Side-chain changes in a nanobody directed at an AlpA family regulator

The starting design was a nanobody (VHH) of 118 residues, modelled against an AlpA family phage regulatory protein from Pseudomonadota. It rested on the target mainly through its CDR2 and CDR3 loops. All structures and changes in binding described here were predicted by computation, and none was measured.

Target sequence: MQTAPQSSEQSNSPPIPIKALRIKDVLEKTGLSRTHTYRLIERGDHPKPIQLSERVFLWDEADIDEWLIAKFKEAR

Starting nanobody: QVQLQESGGGLVQAGGSLRLSCAASAAIDRLFGMGWYRQAPGKERAAAAAAYSIGITTAADSVKGRFTISRDNAKNTVYLQMNSLKPEDTAVYYCAAADDDGDEWDYWGQGTQVTVSS

A model of the two together, with the target as the first chain:
Amino acid sequence: MQTAPQSSEQSNSPPIPIKALRIKDVLEKTGLSRTHTYRLIERGDHPKPIQLSERVFLWDEADIDEWLIAKFKEAR
Amino acid sequence: QVQLQESGGGLVQAGGSLRLSCAASAAIDRLFGMGWYRQAPGKERAAAAAAYSIGITTAADSVKGRFTISRDNAKNTVYLQMNSLKPEDTAVYYCAAADDDGDEWDYWGQGTQVTVSS
């Protein structure tokens, strides 16, 4: 008989599933202003969203995270 | 609390061109998007074109290739260049704007009449 009293509380989790971000979430995560973010996207210097519908644009959080990591590495 | 003022409407012959303008009372590069809607007599208001600050523009299938939306951030103005006009384009054209990426446009202009004669 095996009983695992803490098996459900491990901090190591399976691969993170996709998390979709709206523009407000992107701004909060990057710390950039809305206007600056729009300009970076226009120049091709920021991850582009997908268009889910006529007025709904989503970012993959992983793409934002990878972008930020690269920016911090470049500054070293 | 953005005010929108349309101009540039009028009477034009089929095949002709018009450019509509929509002046906003706030910096348009801070808005999520701006767009043009039109309402023909007896019809529901329908999207014609939109420009989003993320750099994407859209146009209804019925106007693709003929209508072009553009922005002038220095003048806080959005334009709708309408070429190769057809009588079916006759409508009141409304400018709209949104603060955020919600499901609704937050601000609307009073509309400008475009009449295309055959």
């Amino acid at each position: 008989m095996q009983t695992a009293p803490q098996s459900s509380e491990q901090s190591n989790s399976p691969p993170i599933p996709i998390k979709a971000l709206r523009i407000k979430d992107v701004l909060e995560k990057t710390g950039l202003s809305r206007t600056h973010t729009y300009r970076l996207i226009e120049r091709g210097d920021h991850p582009k969203p997908i268009q889910l519908s006529e007025r709904v644009f989503l970012w993959d959080e992983a793409d934002i995270d990878e972008w930020l990591i690269a920016k911090f590495k470049e500054a070293r | 609390q953005v005010q929108l003022q349309e101009s540039g409407g009028g009477l034009v012959q089929a095949g002709g061109s018009l450019r509509l303008s929509c002046a906003a009372s706030a910096a348009i590069d801070r808005l999520f998007g701006m767009g043009w809607y039109r309402q023909a007599p007896g019809k529901e208001r329908a999207a014609a074109a939109a420009a989003y600050s993320i750099g994407i523009t859209t146009a209804a299938d019925s106007v693709k290739g003929r209508f072009t939306i553009s922005r002038d951030n220095a003048k806080n103005t959005v334009y709708l260049q309408m070429n190769s006009l057809k009588p079916e384009d006759t409508a009141v054209y409304y400018c709209a704007a949104a603060d955020d990426d919600g499901d609704e446009w937050d601000y609307w202009g009073q509309g400008t009449q475009v009449t295309v004669s055959s």

Residues are numbered sequentially along each chain, not by an antibody scheme. In CDR2, Tyr52 hydrogen-bonded to the backbone of target Glu54 and lay against target Arg55 and Phe57. Binder Ser53 rested on target Tyr38, while binder Ile54 met the target's Tyr38, Phe57 and Trp59. The nanobody's Phe32 and Ile56 also leaned on target Phe57.

The acidic CDR3 faced the target's arginines. Binder Asp100 formed a salt bridge with Arg34, and binder Asp101 formed one with Arg22. Target Arg55 was held by backbone hydrogen bonds from the loop's Asp100, Gly102 and Glu104, with binder Trp105 alongside. This design was the first baseline, and a variant became the new baseline only by outranking the current one.

The variant D101W/D103L/W105L ranked lower than the starting design. It could not be placed on the target with confidence, so only the old contacts offered clues. Binder Asp101 had paired with target Arg22, and binder Trp105 had lain against target Arg55, which Asp103 of the same loop only grazed. Removing negative charge opposite arginines was a plausible cost, though the changes were not separated.

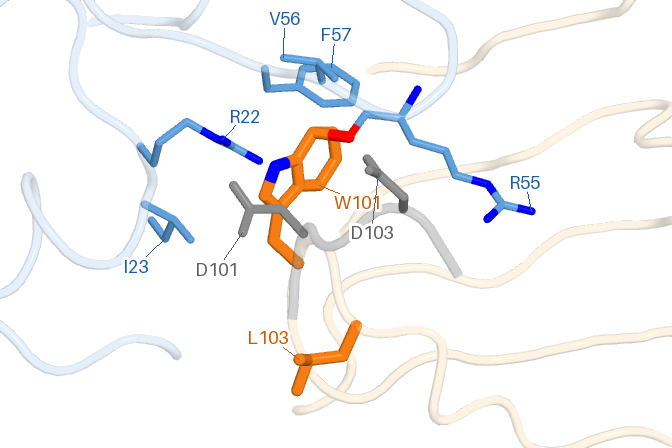
D101W and D103L near target Arg22, Ile23 and Arg55, with old side chains in gray, new ones in orange and target residues in blue. Each close-up shows one of several predicted models, with close polar atoms joined by dashes; the text goes by what most predictions agree on, which may be fewer bonds.

S53W/T58K/W105Q also ranked lower, and it yielded no reliable model of the complex. Tryptophan may have been too large for the space that binder Ser53 occupied against target Tyr38. Alternatively, glutamine may have been a poor substitute for the broad ring of binder Trp105 beside target Arg55.

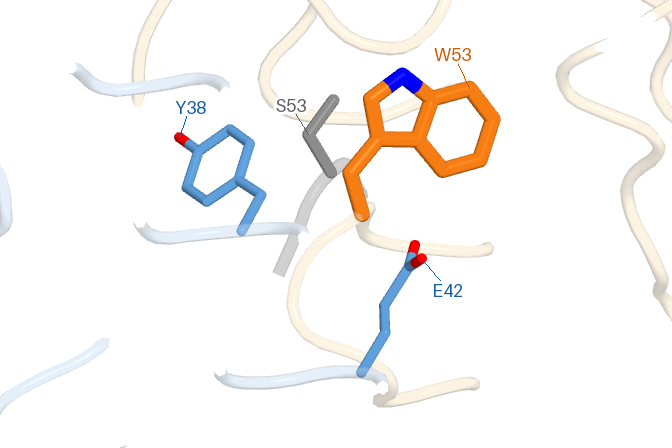
S53W with target Tyr38 and Glu42.

The single change I54V ranked higher and was carried forward. Valine kept the contacts with target Tyr38, Phe57 and Trp59 and added target Pro49. Elsewhere, binder Phe32 now reached target Arg55, and binder Ile56 reached target Gln51. Valine is branched and nonpolar like isoleucine but one carbon smaller, which suggested that the loop could settle more closely into this aromatic patch.

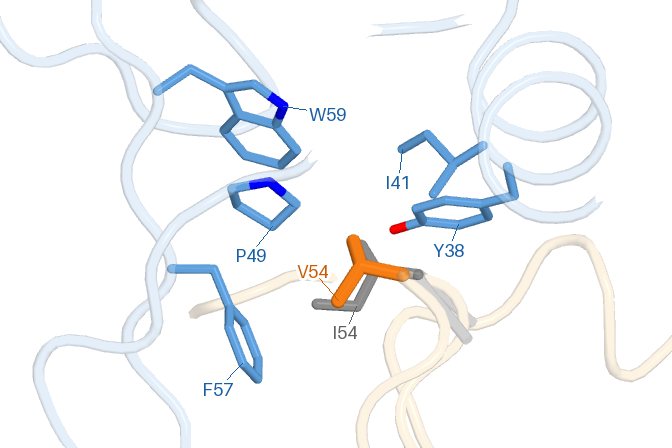
I54V among target Tyr38, Ile41, Pro49, Phe57 and Trp59.

Against this new baseline, S53L/T58S ranked far lower. No dependable binding arrangement emerged. Binder Thr58 had only brushed target Gln51 and Glu54, and serine is a mild replacement for it, so suspicion fell on the leucine. Like the earlier tryptophan, it added bulk where a small residue had already touched target Tyr38.

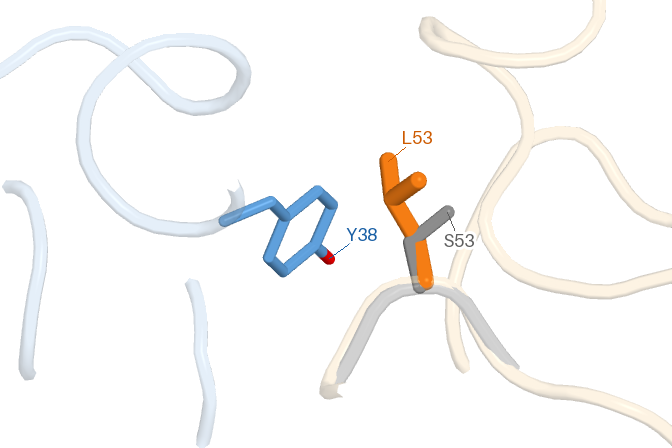
S53L beside target Tyr38.

With R30V/T58H, the design ranked lower. Binder Val30 stayed at the fringe of target Arg34, Thr35 and Tyr38, as the arginine had, while binder His58 made fuller contact with target Glu54 than threonine did. These contacts did not explain the decline.

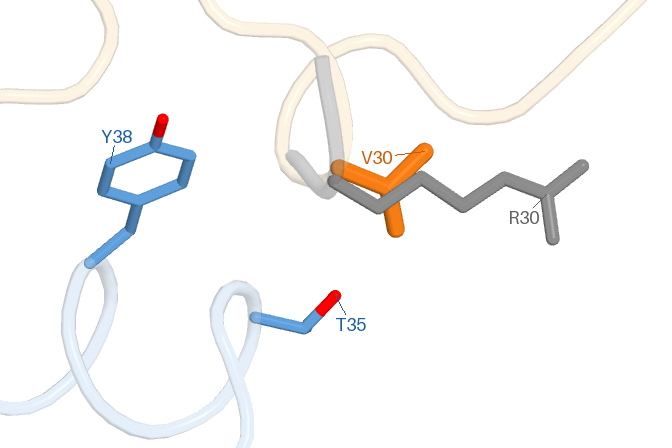
R30V near target Thr35 and Tyr38.

The combination L31H/Y52H/I56V ranked far lower, and its position on the target was uncertain. Binder Leu31 had been peripheral, but Tyr52 and Ile56 of CDR2 had both covered target Phe57. Smaller side chains at both positions probably thinned that cover, and histidine may have been unable to reproduce the tyrosine's hydrogen bond to the backbone of target Glu54.

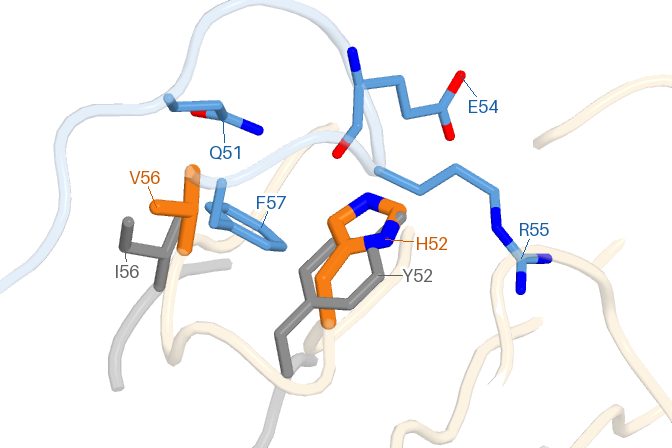
Y52H and I56V, laid onto the earlier design's pose, with target Gln51, Glu54, Arg55 and Phe57.

D103E left the ranking essentially unchanged and was not adopted. Aspartate and glutamate both made only glancing contact with target Arg55. Lengthening a marginal side chain while keeping its charge apparently mattered little.

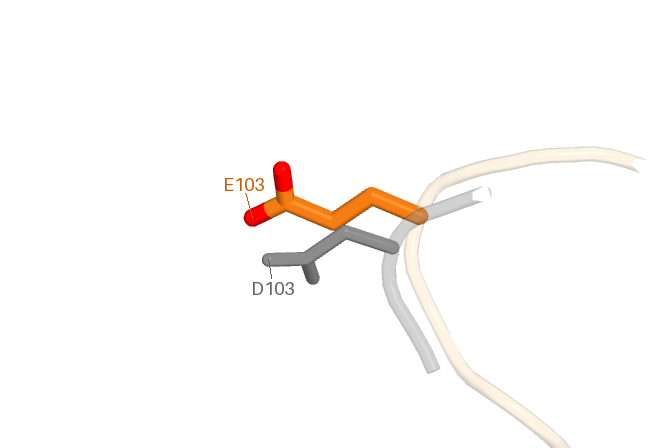
D103E, with no target residue near enough to be drawn.

R30P/F32P/Y52F ranked far below the baseline. The complex could not be modelled with confidence. The changes removed the ring of binder Phe32, which had rested on target Arg55 and Phe57, as well as the hydroxyl of binder Tyr52. Proline also restricts the backbone and lacks an amide hydrogen, so two of them close together might have distorted CDR1.

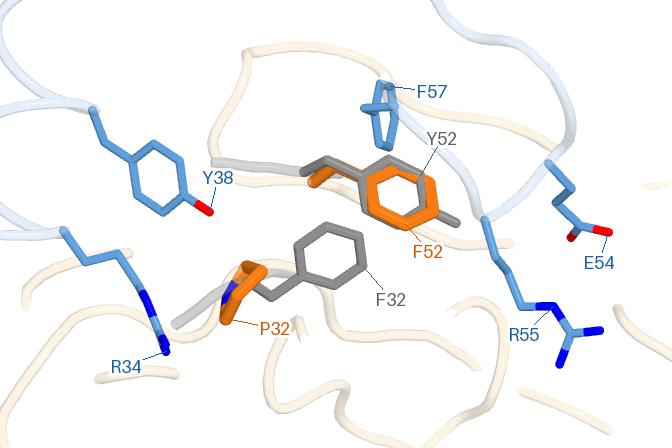
Y52F and F32P with target Arg34, Tyr38, Glu54, Arg55 and Phe57.

The variant R30D/Y52F/T58R ranked lower. It nevertheless gained hydrogen bonds: binder Asp30 made them with target Arg34 and Thr35, binder Arg58 with target Gln51, and the backbone of binder Asp99 with target Arg34. Binder Phe52 still lay against target Arg55 and Phe57, but the bond to the backbone of target Glu54 was gone. That loss may have outweighed the gains, although it was not tested alone. New hydrogen bonds on a surface often yield little because they replace bonds to water.

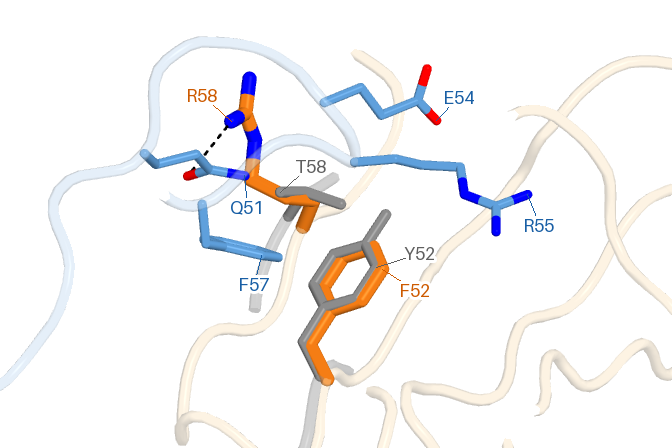
Y52F and T58R with target Gln51, Glu54, Arg55 and Phe57.

For R30K/L31A/D101Q, the ranking was far lower, and no trustworthy placement was found. Binder Arg30 and Leu31 had scarcely touched the target, whereas binder Asp101 had engaged target Arg22 and Ile23. Neutral glutamine cannot form a salt bridge, making the lost charge pair with the arginine a likely contributor.

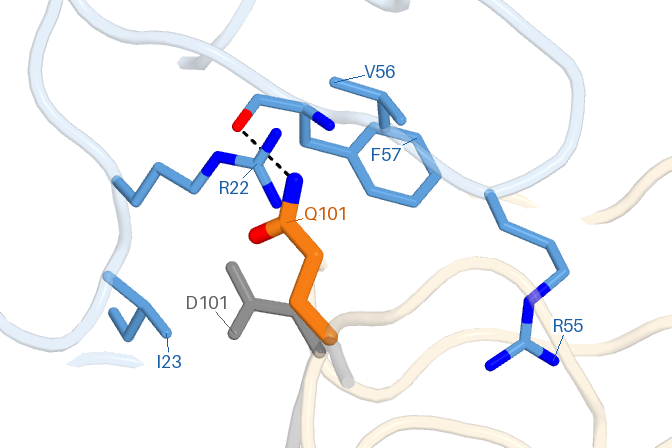
D101Q near target Arg22, Ile23 and Arg55.

R30S/S53G ranked higher and became the baseline, with I54V retained. The backbones of binder Ser30 and Asp99 both gained hydrogen bonds to target Arg34, while binder Gly53 touched target Tyr38 more lightly than serine had. Trimming the two side chains may have let the loops approach the target helix bearing these residues more comfortably. The benefit could not be assigned to either change alone.

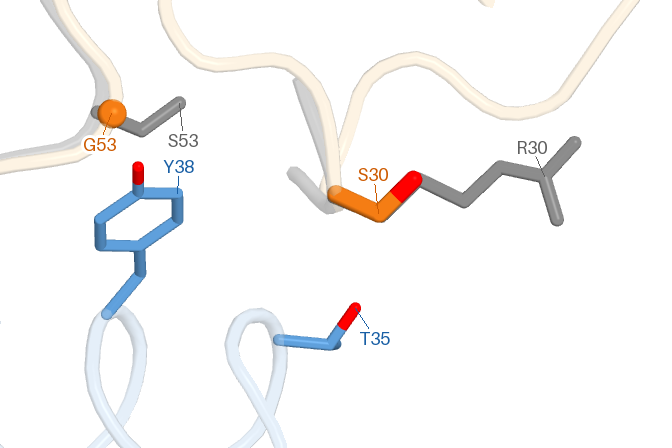
R30S and S53G with target Thr35 and Tyr38.

On its own, Y52H ranked far lower. In the baseline, the tyrosine lay across target Glu54, Arg55 and Phe57 and hydrogen-bonded to the glutamate's backbone; with histidine, no convincing complex was obtained. Here the effect belonged to a single position. The smaller, more polar ring presumably could supply neither the reach nor the packing surface of tyrosine.

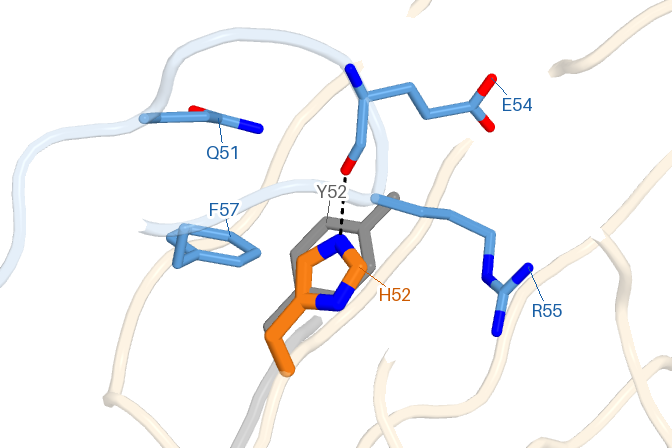
Y52H with target Gln51, Glu54, Arg55 and Phe57.

The pair Y52F/V54P likewise ranked far lower, leaving the binding mode unresolved. Binder Val54 had by now nestled among target Tyr38, Ile41, Pro49, Phe57 and Trp59. Because an earlier variant containing Y52F had kept a defined placement, the proline may have added to the damage by reshaping CDR2 at this hydrophobic patch.

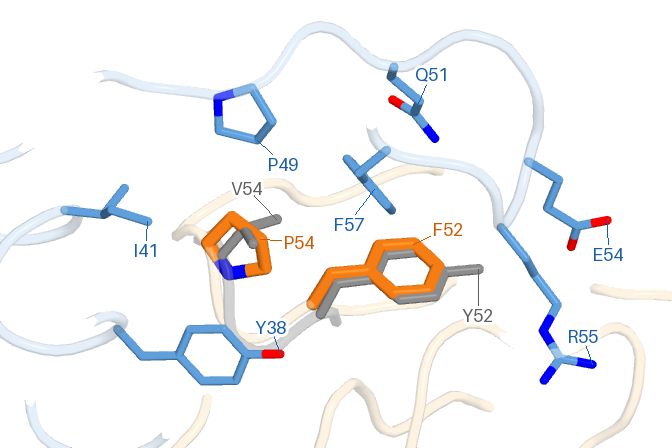
V54P and Y52F with target Tyr38, Ile41, Pro49, Glu54 and Phe57.

D29E ranked about level with the baseline, so aspartate stayed. The longer glutamate kept the contact with target Thr35 and reached target Arg39 to form a salt bridge. This brought no evident gain in predicted binding, perhaps because the attraction was offset by the cost of ordering and dehydrating flexible charged groups.

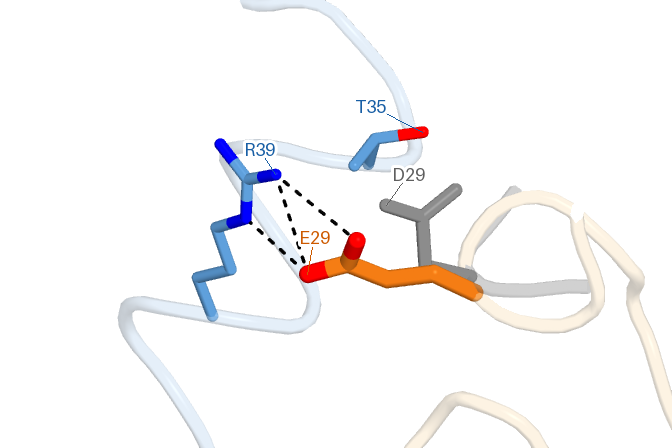
D29E with target Thr35 and Arg39.

L31F/I56Y/D103E ranked higher, and all three changes passed into the baseline. Binder Tyr56 preserved the isoleucine's contacts with target Gln51 and Phe57, extended to target Lys48 and Pro49, and hydrogen-bonded to the proline's backbone. Binder Phe31 and Glu103 remained marginal. Elsewhere, binder Asp101 regained a contact with target Ile23, and binder Ser30 lost its bond to target Arg34. The tyrosine, a broad ring with a polar tip, was the likeliest source of the gain, although no variant isolated it.

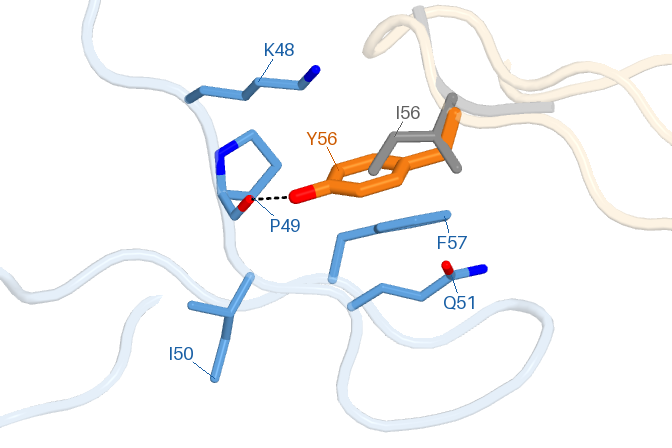
I56Y with target Lys48, Pro49, Ile50, Gln51 and Phe57.

D29S made no appreciable difference to the ranking and was set aside. In the current baseline, binder Asp29 rested on target Thr35 and formed a salt bridge with target Arg39. Serine gave up that bridge and only skimmed target Thr35 and Tyr38, while binder Ser30 recovered its backbone bond to target Arg34, possibly in compensation.

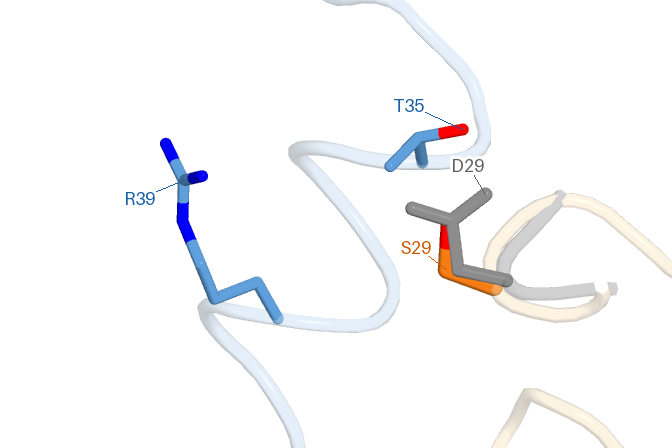
D29S beside target Thr35 and Arg39.

S30R/E103D, which restored two starting residues, ranked lower. Binder Arg30 made a backbone hydrogen bond to target Arg34, and binder position 103 stayed peripheral, so the contacts gave no clear reason. Since exchanging the two acids had been neutral earlier, the arginine was the more probable cause, perhaps through its bulk or its positive charge near target Arg34 and Arg39.

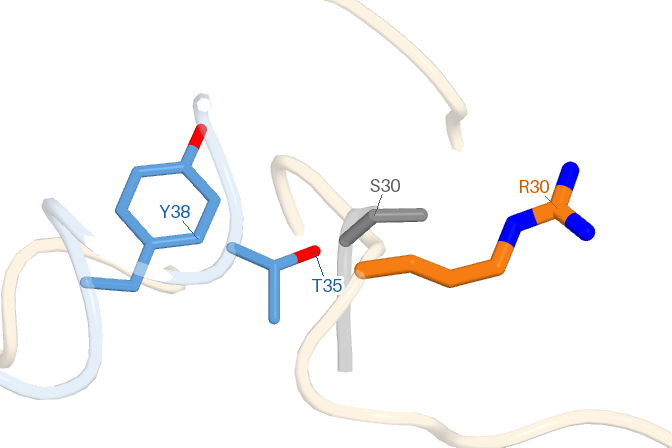
S30R near target Thr35 and Tyr38.

D29S/D99N ranked about the same as the baseline, which was kept. Binder Ser29 again lacked the salt bridge to target Arg39, and binder Asn99 maintained the hydrogen bond to target Arg34. That bond came from the binder's backbone, which probably explained why the side chain's charge could be spared.

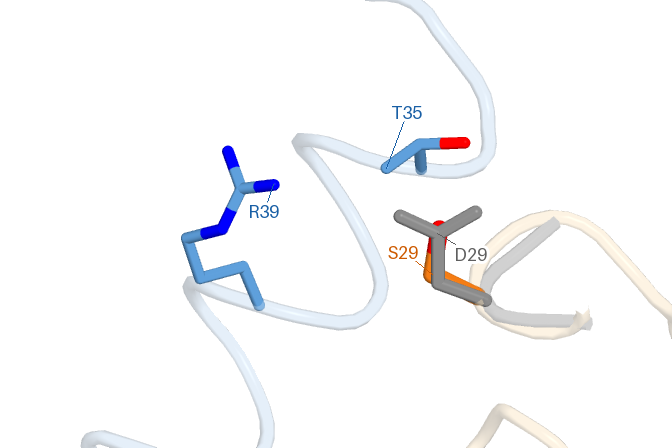
D29S, from the D29S/D99N variant, with target Thr35 and Arg39.

The best design overall therefore carried R30S/L31F/S53G/I54V/I56Y/D103E. It ranked far higher than the starting nanobody, and its interface was predicted with moderate confidence.

Final nanobody: QVQLQESGGGLVQAGGSLRLSCAASAAIDSFFGMGWYRQAPGKERAAAAAAYGVGYTTAADSVKGRFTISRDNAKNTVYLQMNSLKPEDTAVYYCAAADDDGEEWDYWGQGTQVTVSS

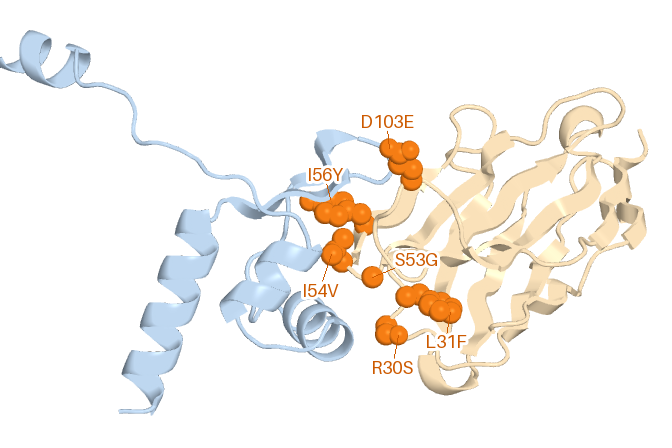
The whole final complex, with the target in pale blue, the binder in pale orange and side chains that differ from the start as orange spheres.

The predictions favored a binder that covered target Phe57 and its neighbors with nonpolar and aromatic side chains. Valine suited binder position 54 better than isoleucine, Phe32 contributed a ring from CDR1, and tyrosines at binder positions 52 and 56 combined packing with hydrogen bonds to the target backbone. In CDR3, the favored designs kept an acidic Asp101 opposite target Arg22, Trp105 against target Arg55, and backbone hydrogen bonds to target Arg34 and Arg55. Small residues were favored together at binder positions 30 and 53, while positions 29, 99 and 103 tolerated modest polar substitutions.

The clearest change to avoid was replacing binder Tyr52, since every variant that did so ranked lower. On the less direct evidence of combined changes, the predictions also disfavored bulk at binder position 53, prolines in CDR1 or CDR2, and the loss of Asp101 or Trp105 from CDR3. Additional polar contacts at the rim did not reliably help; stronger predicted binding went with a close fit of CDR2 to the target's hydrophobic patch.